# Fitting a nanobody to the loops of an endoribonuclease

How does a binder grip a surface made mostly of loops? This site on a Thermotogae endoribonuclease mixes greasy side chains, exposed backbone and scattered charges. A nanobody must cover the nonpolar parts while replacing the hydrogen bonds that the polar parts give up with water.

Target: MKKIHNPEGVPQPIGPYSISNIFENLIFLSGQLPVENGELIKGDIKKETELIIKNIKTILETAGSSLDCVLKTTVFLKNMDDFGDMNEIYGKYFKNNPPARSAIQVAKLPKDSDIEIELIAYKK

Starting nanobody: EVQLVESGGGLVQPGGSLRLSCAASGSISSISAMAWYRQAPGKGRELVAGILYDGSTNYADSVKGRFTISRDNAKNTLYLQMNSLRPEDTAVYYCAFEEDAYAPPNAIDYWGQGTLVTVSS

The predicted pose of the binder on its target:
């Protein structure tokens, strides 16, 4: 019934979570951090947002989905003052028929990251 | 902050055993998960075995019943006991430490440099 989906070339996590889970045609994706070549990027929210969305796109495509199939995003920001810059980049990828969205400021993110994005999508 | 050094790799015949060690230097008080990964030639790194701060473990299906992960907190050392080794277990083995078990993939905080295990006749 529920199926775990790990993208090609991404190591299975150590912790008690899946990269994504698929139930019927719904995809539940774990929160993504702005990682490039194994390193967490900090201090540049526009680059960080774009990295996360590109990583999300790759994960969704390996699951038979796409950015156009995203239903809901949740954006976690360390600092809400970054919202405008985050939103500028976010809008480049989610302009047409955008998903439902929550955006919130949090006290701290894993790895002391500036941003994390999770989402729900569907398979084509 | 944390530096990881693996040891215990080598050449072994099928059916043999090896014990890998990963010594950590620096403070590991923030580490919530520890694991062994391996990488065969031309392949990506795969999780072999993991252990969380509460002691719970997980294993790749290919090694269940043959490999045992353990740690010695007094020595800041992670171990992998590998029994009934097969040629398919040939790989460079890496230890990995993670500060937040919730981190997404490719966000492992500390990697060792790797130790080669070769299983052949």
């Amino acid at each position: 019934m529920k199926k775990i989906h790990n993208p090609e070339g991404v190591p299975q996590p150590i912790g008690p979570y899946s990269i994504s889970n698929i139930f019927e045609n719904l995809i539940f994706l774990s929160g993504q951090l702005p990682v490039e070549n194994g390193e967490l990027i900090k201090g540049d929210i526009k680059k960080e947002t774009e990295l996360i969305i590109k990583n999300i796109k790759t994960i969704l495509e390996t699951a038979g989905s796409s950015l156009d199939c995203v239903l809901k995003t949740t954006v976690f920001l360390k600092n809400m003052d970054d919202f405008g810059d985050m939103n500028e980049i976010y809008g480049k990828y989610f302009k047409n028929n955008p998903p439902a969205r929550s955006a919130i400021q949090v006290a701290k993110l894993p790895k002391d990251s500036d941003i994390e994005i999770e989402l729900i999508a569907y398979k084509k | 902050e944390v530096q990881l050094v693996e040891s215990g790799g080598g050449l072994v015949q099928p059916g043999g055993s090896l014990r890998l060690s990963c010594a950590a230097s620096g403070s590991i008080s923030s580490i919530s998960a520890m694991a062994w990964y391996r990488q065969a030639p031309g392949k990506g790194r795969e999780l072999v075995a993991g252990i969380l701060y509460d002691g719970s473990t997980n294993y790749a299906d290919s090694v269940k019943g043959r490999f045992t992960i353990s740690r010695d907190n007094a020595k800041n050392t992670l171990y992998l006991q590998m029994n009934s080794l097969r040629p398919e277990d040939t790989a460079v083995y890496y230890c990995a430490f993670e500060e937040d078990a919730y981190a997404p993939p490719n966000a492992i905080d500390y990697w060792g440099q790797g130790t080669l295990v070769t299983v052949s006749s």

All structures here are computed, and every effect on binding comes from calculation rather than experiment. Each variant is compared with the template, the best design so far. Numbering is sequential along each chain, not an antibody scheme, and residues are the binder's unless marked as the target's.

## 1. Y102I and A103M

Before these go on the order sheet, do they hurt binding?

Prediction: Yes, binding suffers.

In CDR3, Tyr102 has no lasting contact, while Ala103 rests against target Lys111 and hydrogen-bonds through its backbone to target Tyr17. Methionine may crowd that spot, but the variant has no reliable pose, so neither mutation can be singled out.

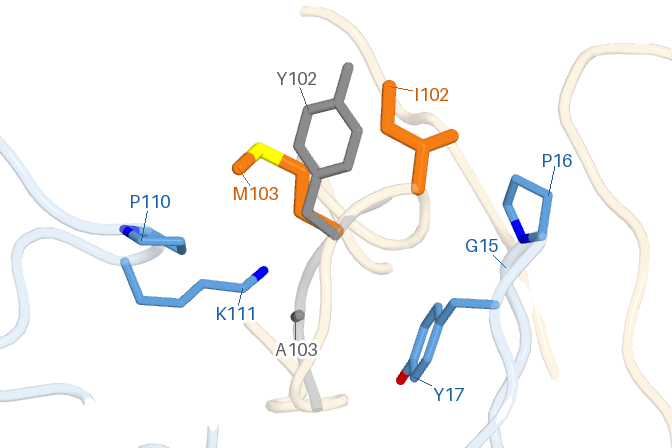
A103M and Y102I near target Pro16, Tyr17 and Lys111, with old side chains gray, new ones orange and target residues blue. Throughout, dashed lines are the polar contacts of just the one model drawn; the text counts only contacts that most of the models share.

## 2. N58A and I108T

Is this pair positive, negative or null for affinity?

Prediction: Negative, most likely.

Asn58 in CDR2 hydrogen-bonds to the backbone of target Ile14, which Ile108 in CDR3 also touches. Alanine cannot make that bond and threonine offers less nonpolar surface. Either loss could explain why the model cannot place this variant securely.

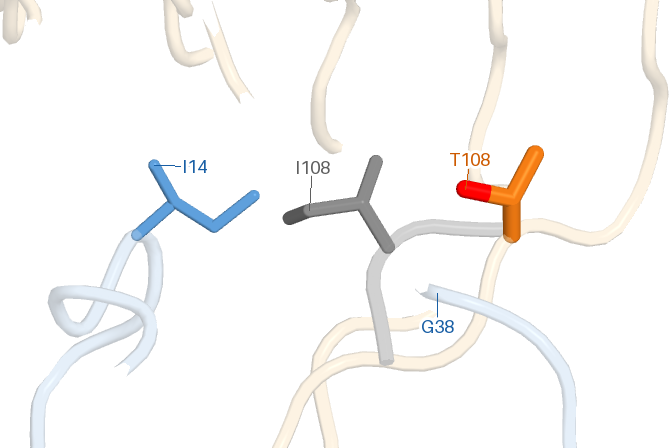
I108T with target Ile14 and Gly38.

## 3. D100N, P105V and D109Q

Do these make a better or a worse binder?

Prediction: A worse binder.

In CDR3, Asp100 hydrogen-bonds to the backbone of target Lys111, Asp109 forms a salt bridge with that lysine, and Pro105 meets target Ile19. No dependable pose emerges. Removing negative charge and loosening the loop are both plausible costs.

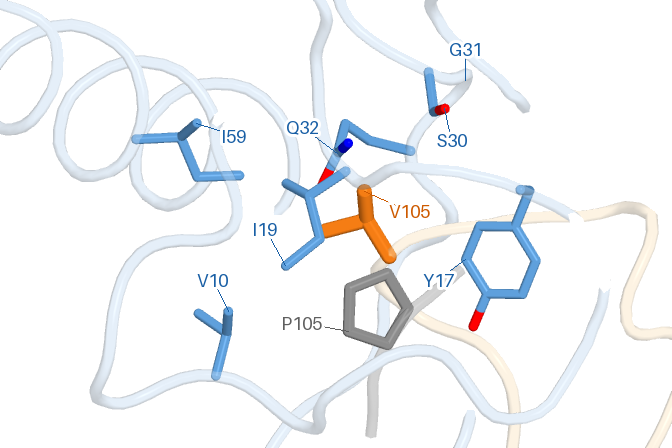
P105V with target Tyr17, Ile19 and Gln32.

## 4. Y102L and N106P

Would ordering this pair set binding back?

Prediction: Yes, it would.

Tyr102 has no steady partner, and Asn106 only grazes target Val10 and Val35. The variant's placement is uncertain, and such sparse contacts do not explain the decline.

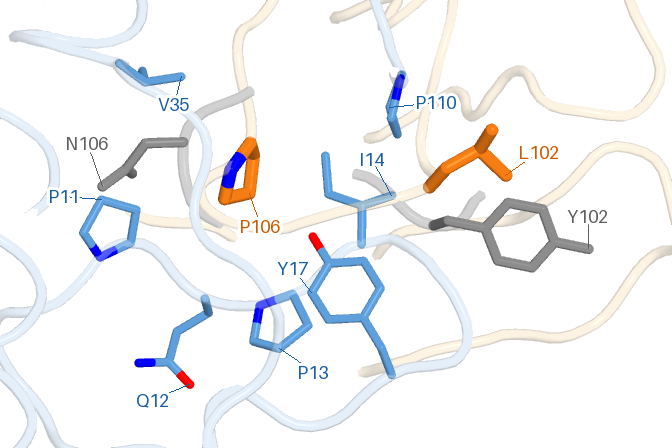
N106P and Y102L with target Gln12, Ile14, Tyr17 and Val35.

## 5. A96F and A103T

How do these rate for affinity: positive, negative or null?

Prediction: Negative, most likely.

Ala96, at the base of CDR3, just brushes target Ile14, and Ala103 lies by target Tyr17 and Lys111. Both replacements add bulk, which may disturb the loop, though there is no trustworthy pose to confirm it.

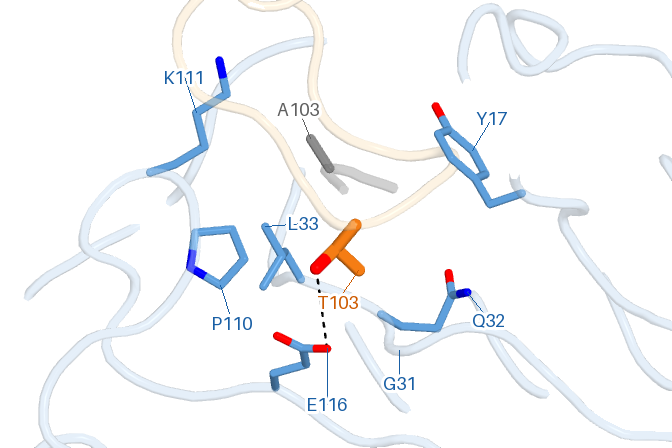
A103T with target Tyr17, Leu33 and Lys111.

## 6. L52T and D100N

Is the binder better or worse with these?

Prediction: Worse.

Leu52 in CDR2 covers target Ile14 and Pro16, a nonpolar patch that threonine probably suits less well. Asp100 also loses its charge near target Lys111. The variant finds no convincing pose, and the two effects cannot be separated.

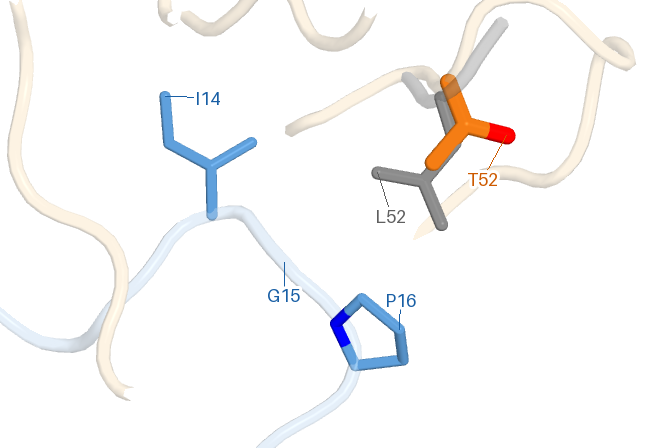
L52T with target Ile14, Gly15 and Pro16, the variant laid onto the template's pose.

## 7. A101Y, I108S and D109E

Before ordering, should we expect these to hurt binding?

Prediction: Yes, binding suffers badly.

Ala101 skims target Gly15, Pro16 and Tyr17, where tyrosine may not fit. Serine gives up the greasy surface that Ile108 presents to target Ile14, and glutamate keeps the charge of Asp109 but changes its reach. With the pose unresolved, these remain possibilities.

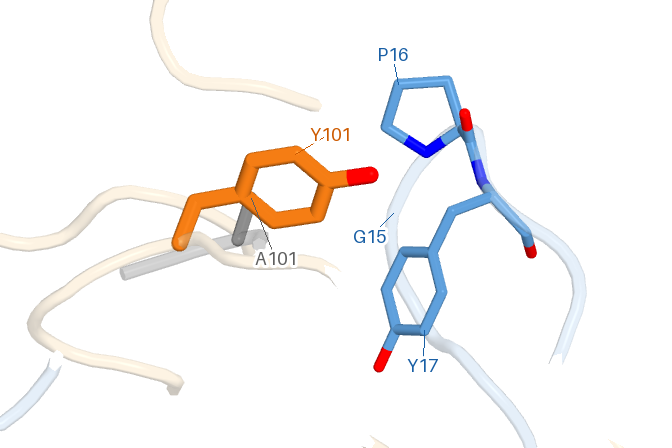
A101Y with target Gly15, Pro16 and Tyr17.

## 8. D100V and P105I

Positive, negative or null for affinity?

Prediction: Negative, most likely.

Valine cannot make a side-chain hydrogen bond to the backbone of target Lys111. Isoleucine is greasy enough for target Ile19, but lacks the ring with which Pro105 restrains the loop. Either may contribute to the lack of a settled pose.

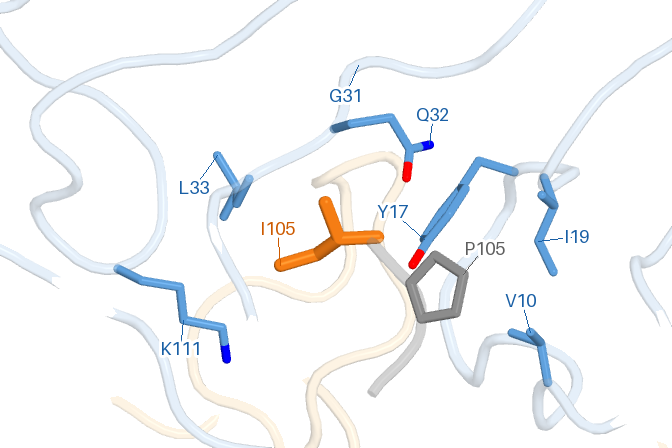
P105I with target Tyr17, Ile19 and Gln32, the variant laid onto the template's pose.

## 9. A103S, P104N and N106P

Could you assess whether these make a better or a worse binder?

Prediction: A better binder.

Ser103 keeps the contacts of alanine. Where Pro104 leaned on target Gln32 and Leu33, Asn104 meets target Tyr17, hydrogen-bonds to the backbone of target Gly31 and pairs backbones with target Leu33. Unlike proline, asparagine has NH groups to donate. Pro106 now lies against target Gln12 and Ile14.

The pose shifts: Glu98 gains a salt bridge to target Lys111, while framework Tyr37 leaves target Pro11 and Gln12. N106P also appears in variant 4, so its value may depend on its neighbours. All three mutations enter the template.

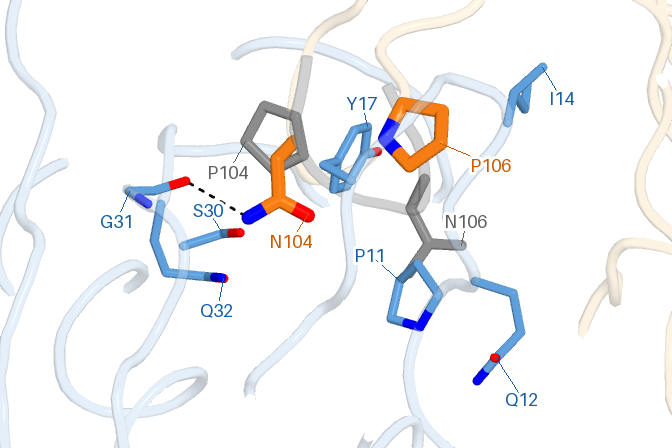
P104N and N106P with target Gln12, Ile14, Tyr17 and Gly31.

## 10. E98Y and P106W

If these go on the order sheet, does binding suffer?

Prediction: Yes, severely.

Tyrosine cannot keep the salt bridge between Glu98 and target Lys111, and tryptophan puts a large ring where Pro106 fits against target Gln12 and Ile14. Lost charge or crowding could account for the absence of a credible pose.

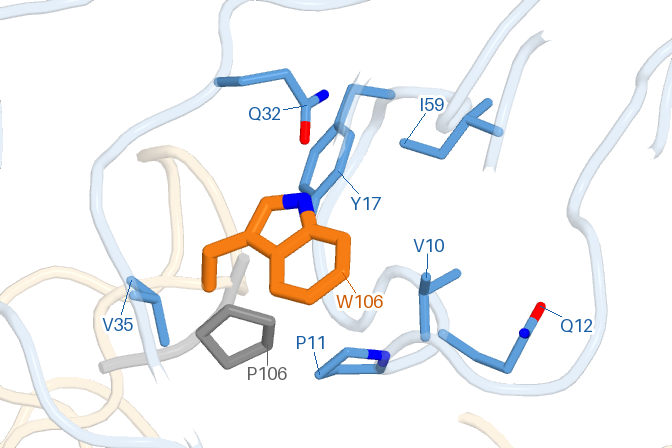
P106W with target Pro11, Gln12 and Val35.

## 11. L52I and I108M

Would you rate these positive, negative or null for affinity?

Prediction: Strongly positive, most likely.

Ile52 covers target Ile14 and Gly15 as leucine does, and Met108 keeps the backbone pairing with target Gly38. The differences lie elsewhere. Framework Arg45 gains hydrogen bonds with target Asn37, Tyr37 moves from target Ile14 to target Gly38, and Asn58 loses its bond to target Ile14.

The reshaped nonpolar side chains may let the framework seat better, though neither is tested alone. Both are carried forward.

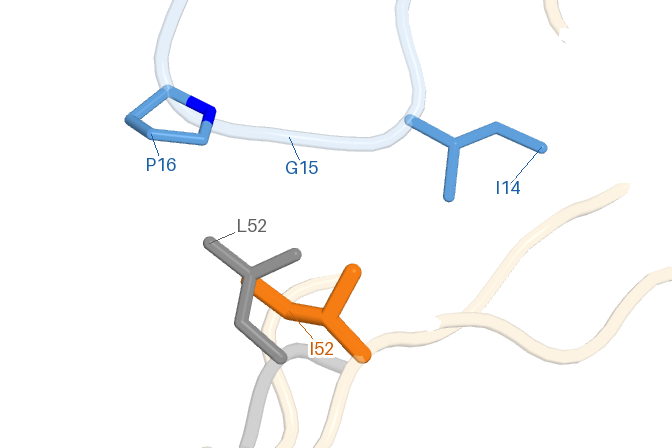
L52I with target Ile14, Gly15 and Pro16.

## 12. A33F and I51P

Does this pair give a better or a worse binder?

Prediction: A worse binder.

Phe33 in CDR1 touches target Ile14 as alanine does, and Pro51 meets it more fully than isoleucine. Tyr53 gains a backbone bond to target Pro13, but Arg45 loses contacts with target Asn37 and Leu47 leaves target Pro11. The CDR gains seem to come at the framework's expense.

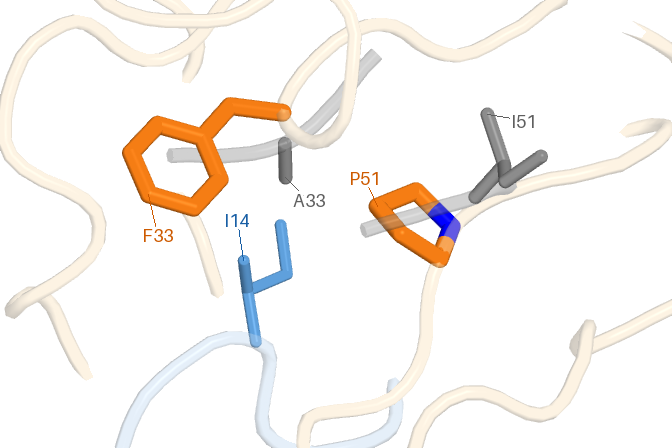
I51P and A33F with target Ile14, the old binder laid onto the new pose.

## 13. N58S, S103I and N104W

Before we order these, do they harm binding?

Prediction: Yes, greatly.

Ser58 keeps the hydrogen bond to the backbone of target Pro13. Ile103 adds contacts with target Leu33 and Pro110, and Trp104 reaches target Val10, Ile19, Gln32 and Ile59. However, the bond from position 104 to target Gly31 disappears, and Pro105 leaves target Pro11. Extra nonpolar contact apparently cannot replace a precise polar fit.

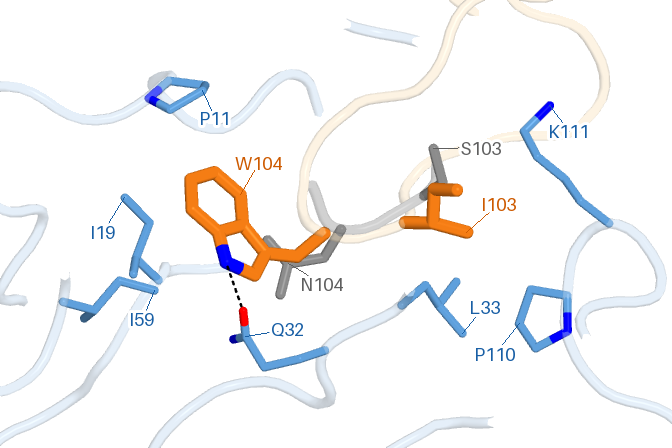
N104W and S103I with target Ile19, Gln32, Leu33 and Lys111.

## 14. Y53R and N58S

For affinity, are these positive, negative or null?

Prediction: Positive, most likely.

Neither tyrosine nor arginine at position 53 holds a steady contact. Ser58 retains the bond to target Pro13 while shedding asparagine's contact with target Gln12. The contacts do not explain the gain, but it suggests that the trouble in variant 13 lies at 103 or 104. Both mutations join the template.

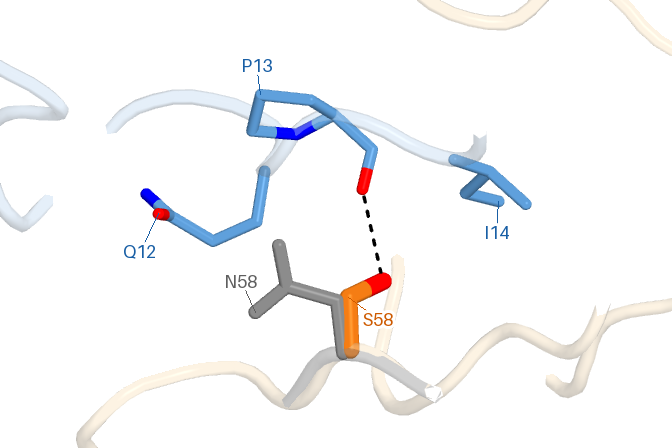
N58S with target Gln12, Pro13 and Ile14.

## 15. E98L, N104R and P106N

Do these leave us with a better or a worse binder?

Prediction: A much worse binder.

Leucine removes the salt bridge to target Lys111, arginine may be too long to copy the bond from Asn104 to target Gly31, and asparagine replaces the proline resting on target Ile14. No clear pose survives to show which matters most.

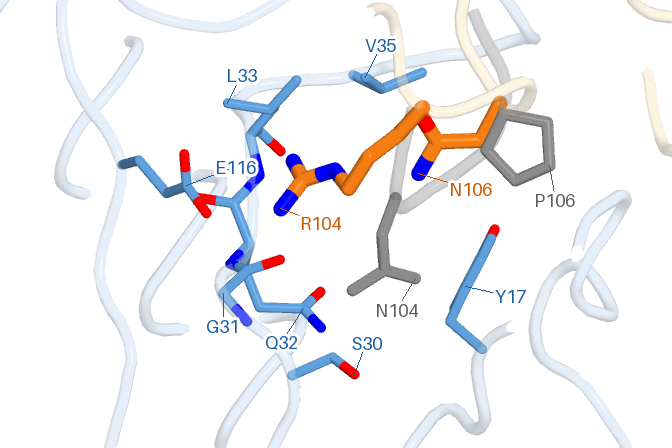
N104R and P106N with target Tyr17, Gly31 and Leu33, the variant laid onto the template's pose.

## What the predictions favor

Variant 14 is the best design, with a confidently modelled interface and far better predicted binding than the start. It carries L52I, Y53R, N58S, A103S, P104N, N106P and I108M.

Final sequence: EVQLVESGGGLVQPGGSLRLSCAASGSISSISAMAWYRQAPGKGRELVAGIIRDGSTSYADSVKGRFTISRDNAKNTLYLQMNSLRPEDTAVYYCAFEEDAYSNPPAMDYWGQGTLVTVSS

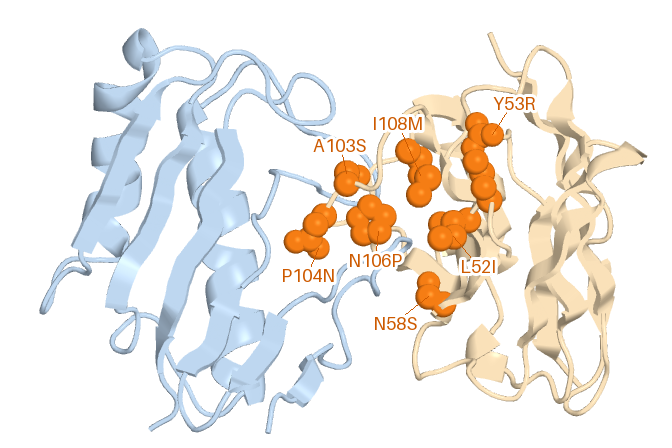
The final complex, with the target pale blue, the binder pale orange and side chains that differ from the start as orange spheres.

The predictions favor nonpolar cover for the target's loop from Pro11 to Pro16, supplied by Leu47, Ile52, Tyr102, Pro105 and Pro106. They also favor compact polar residues at hydrogen-bonding sites: Ser58 at target Pro13, Ser103 at target Tyr17, and Asn104 at target Gly31 and Leu33.

Target Lys111 is met by acidic Glu98 and Asp109. Framework Tyr37, Arg45 and Trp111, with the backbone of Met108, hold the target's stretch from Asn37 to Glu39, where Arg45 adds a salt bridge. Asp61 remains near the like-charged target Glu8, a possible weakness left untested.

Since mutations always come in groups, the cautions are inferences. The predictions argue against bulky residues at 103, 104 and 106, small polar ones at 52 and 108, removing the acids near target Lys111, and gaining CDR contacts at the cost of the framework's grip.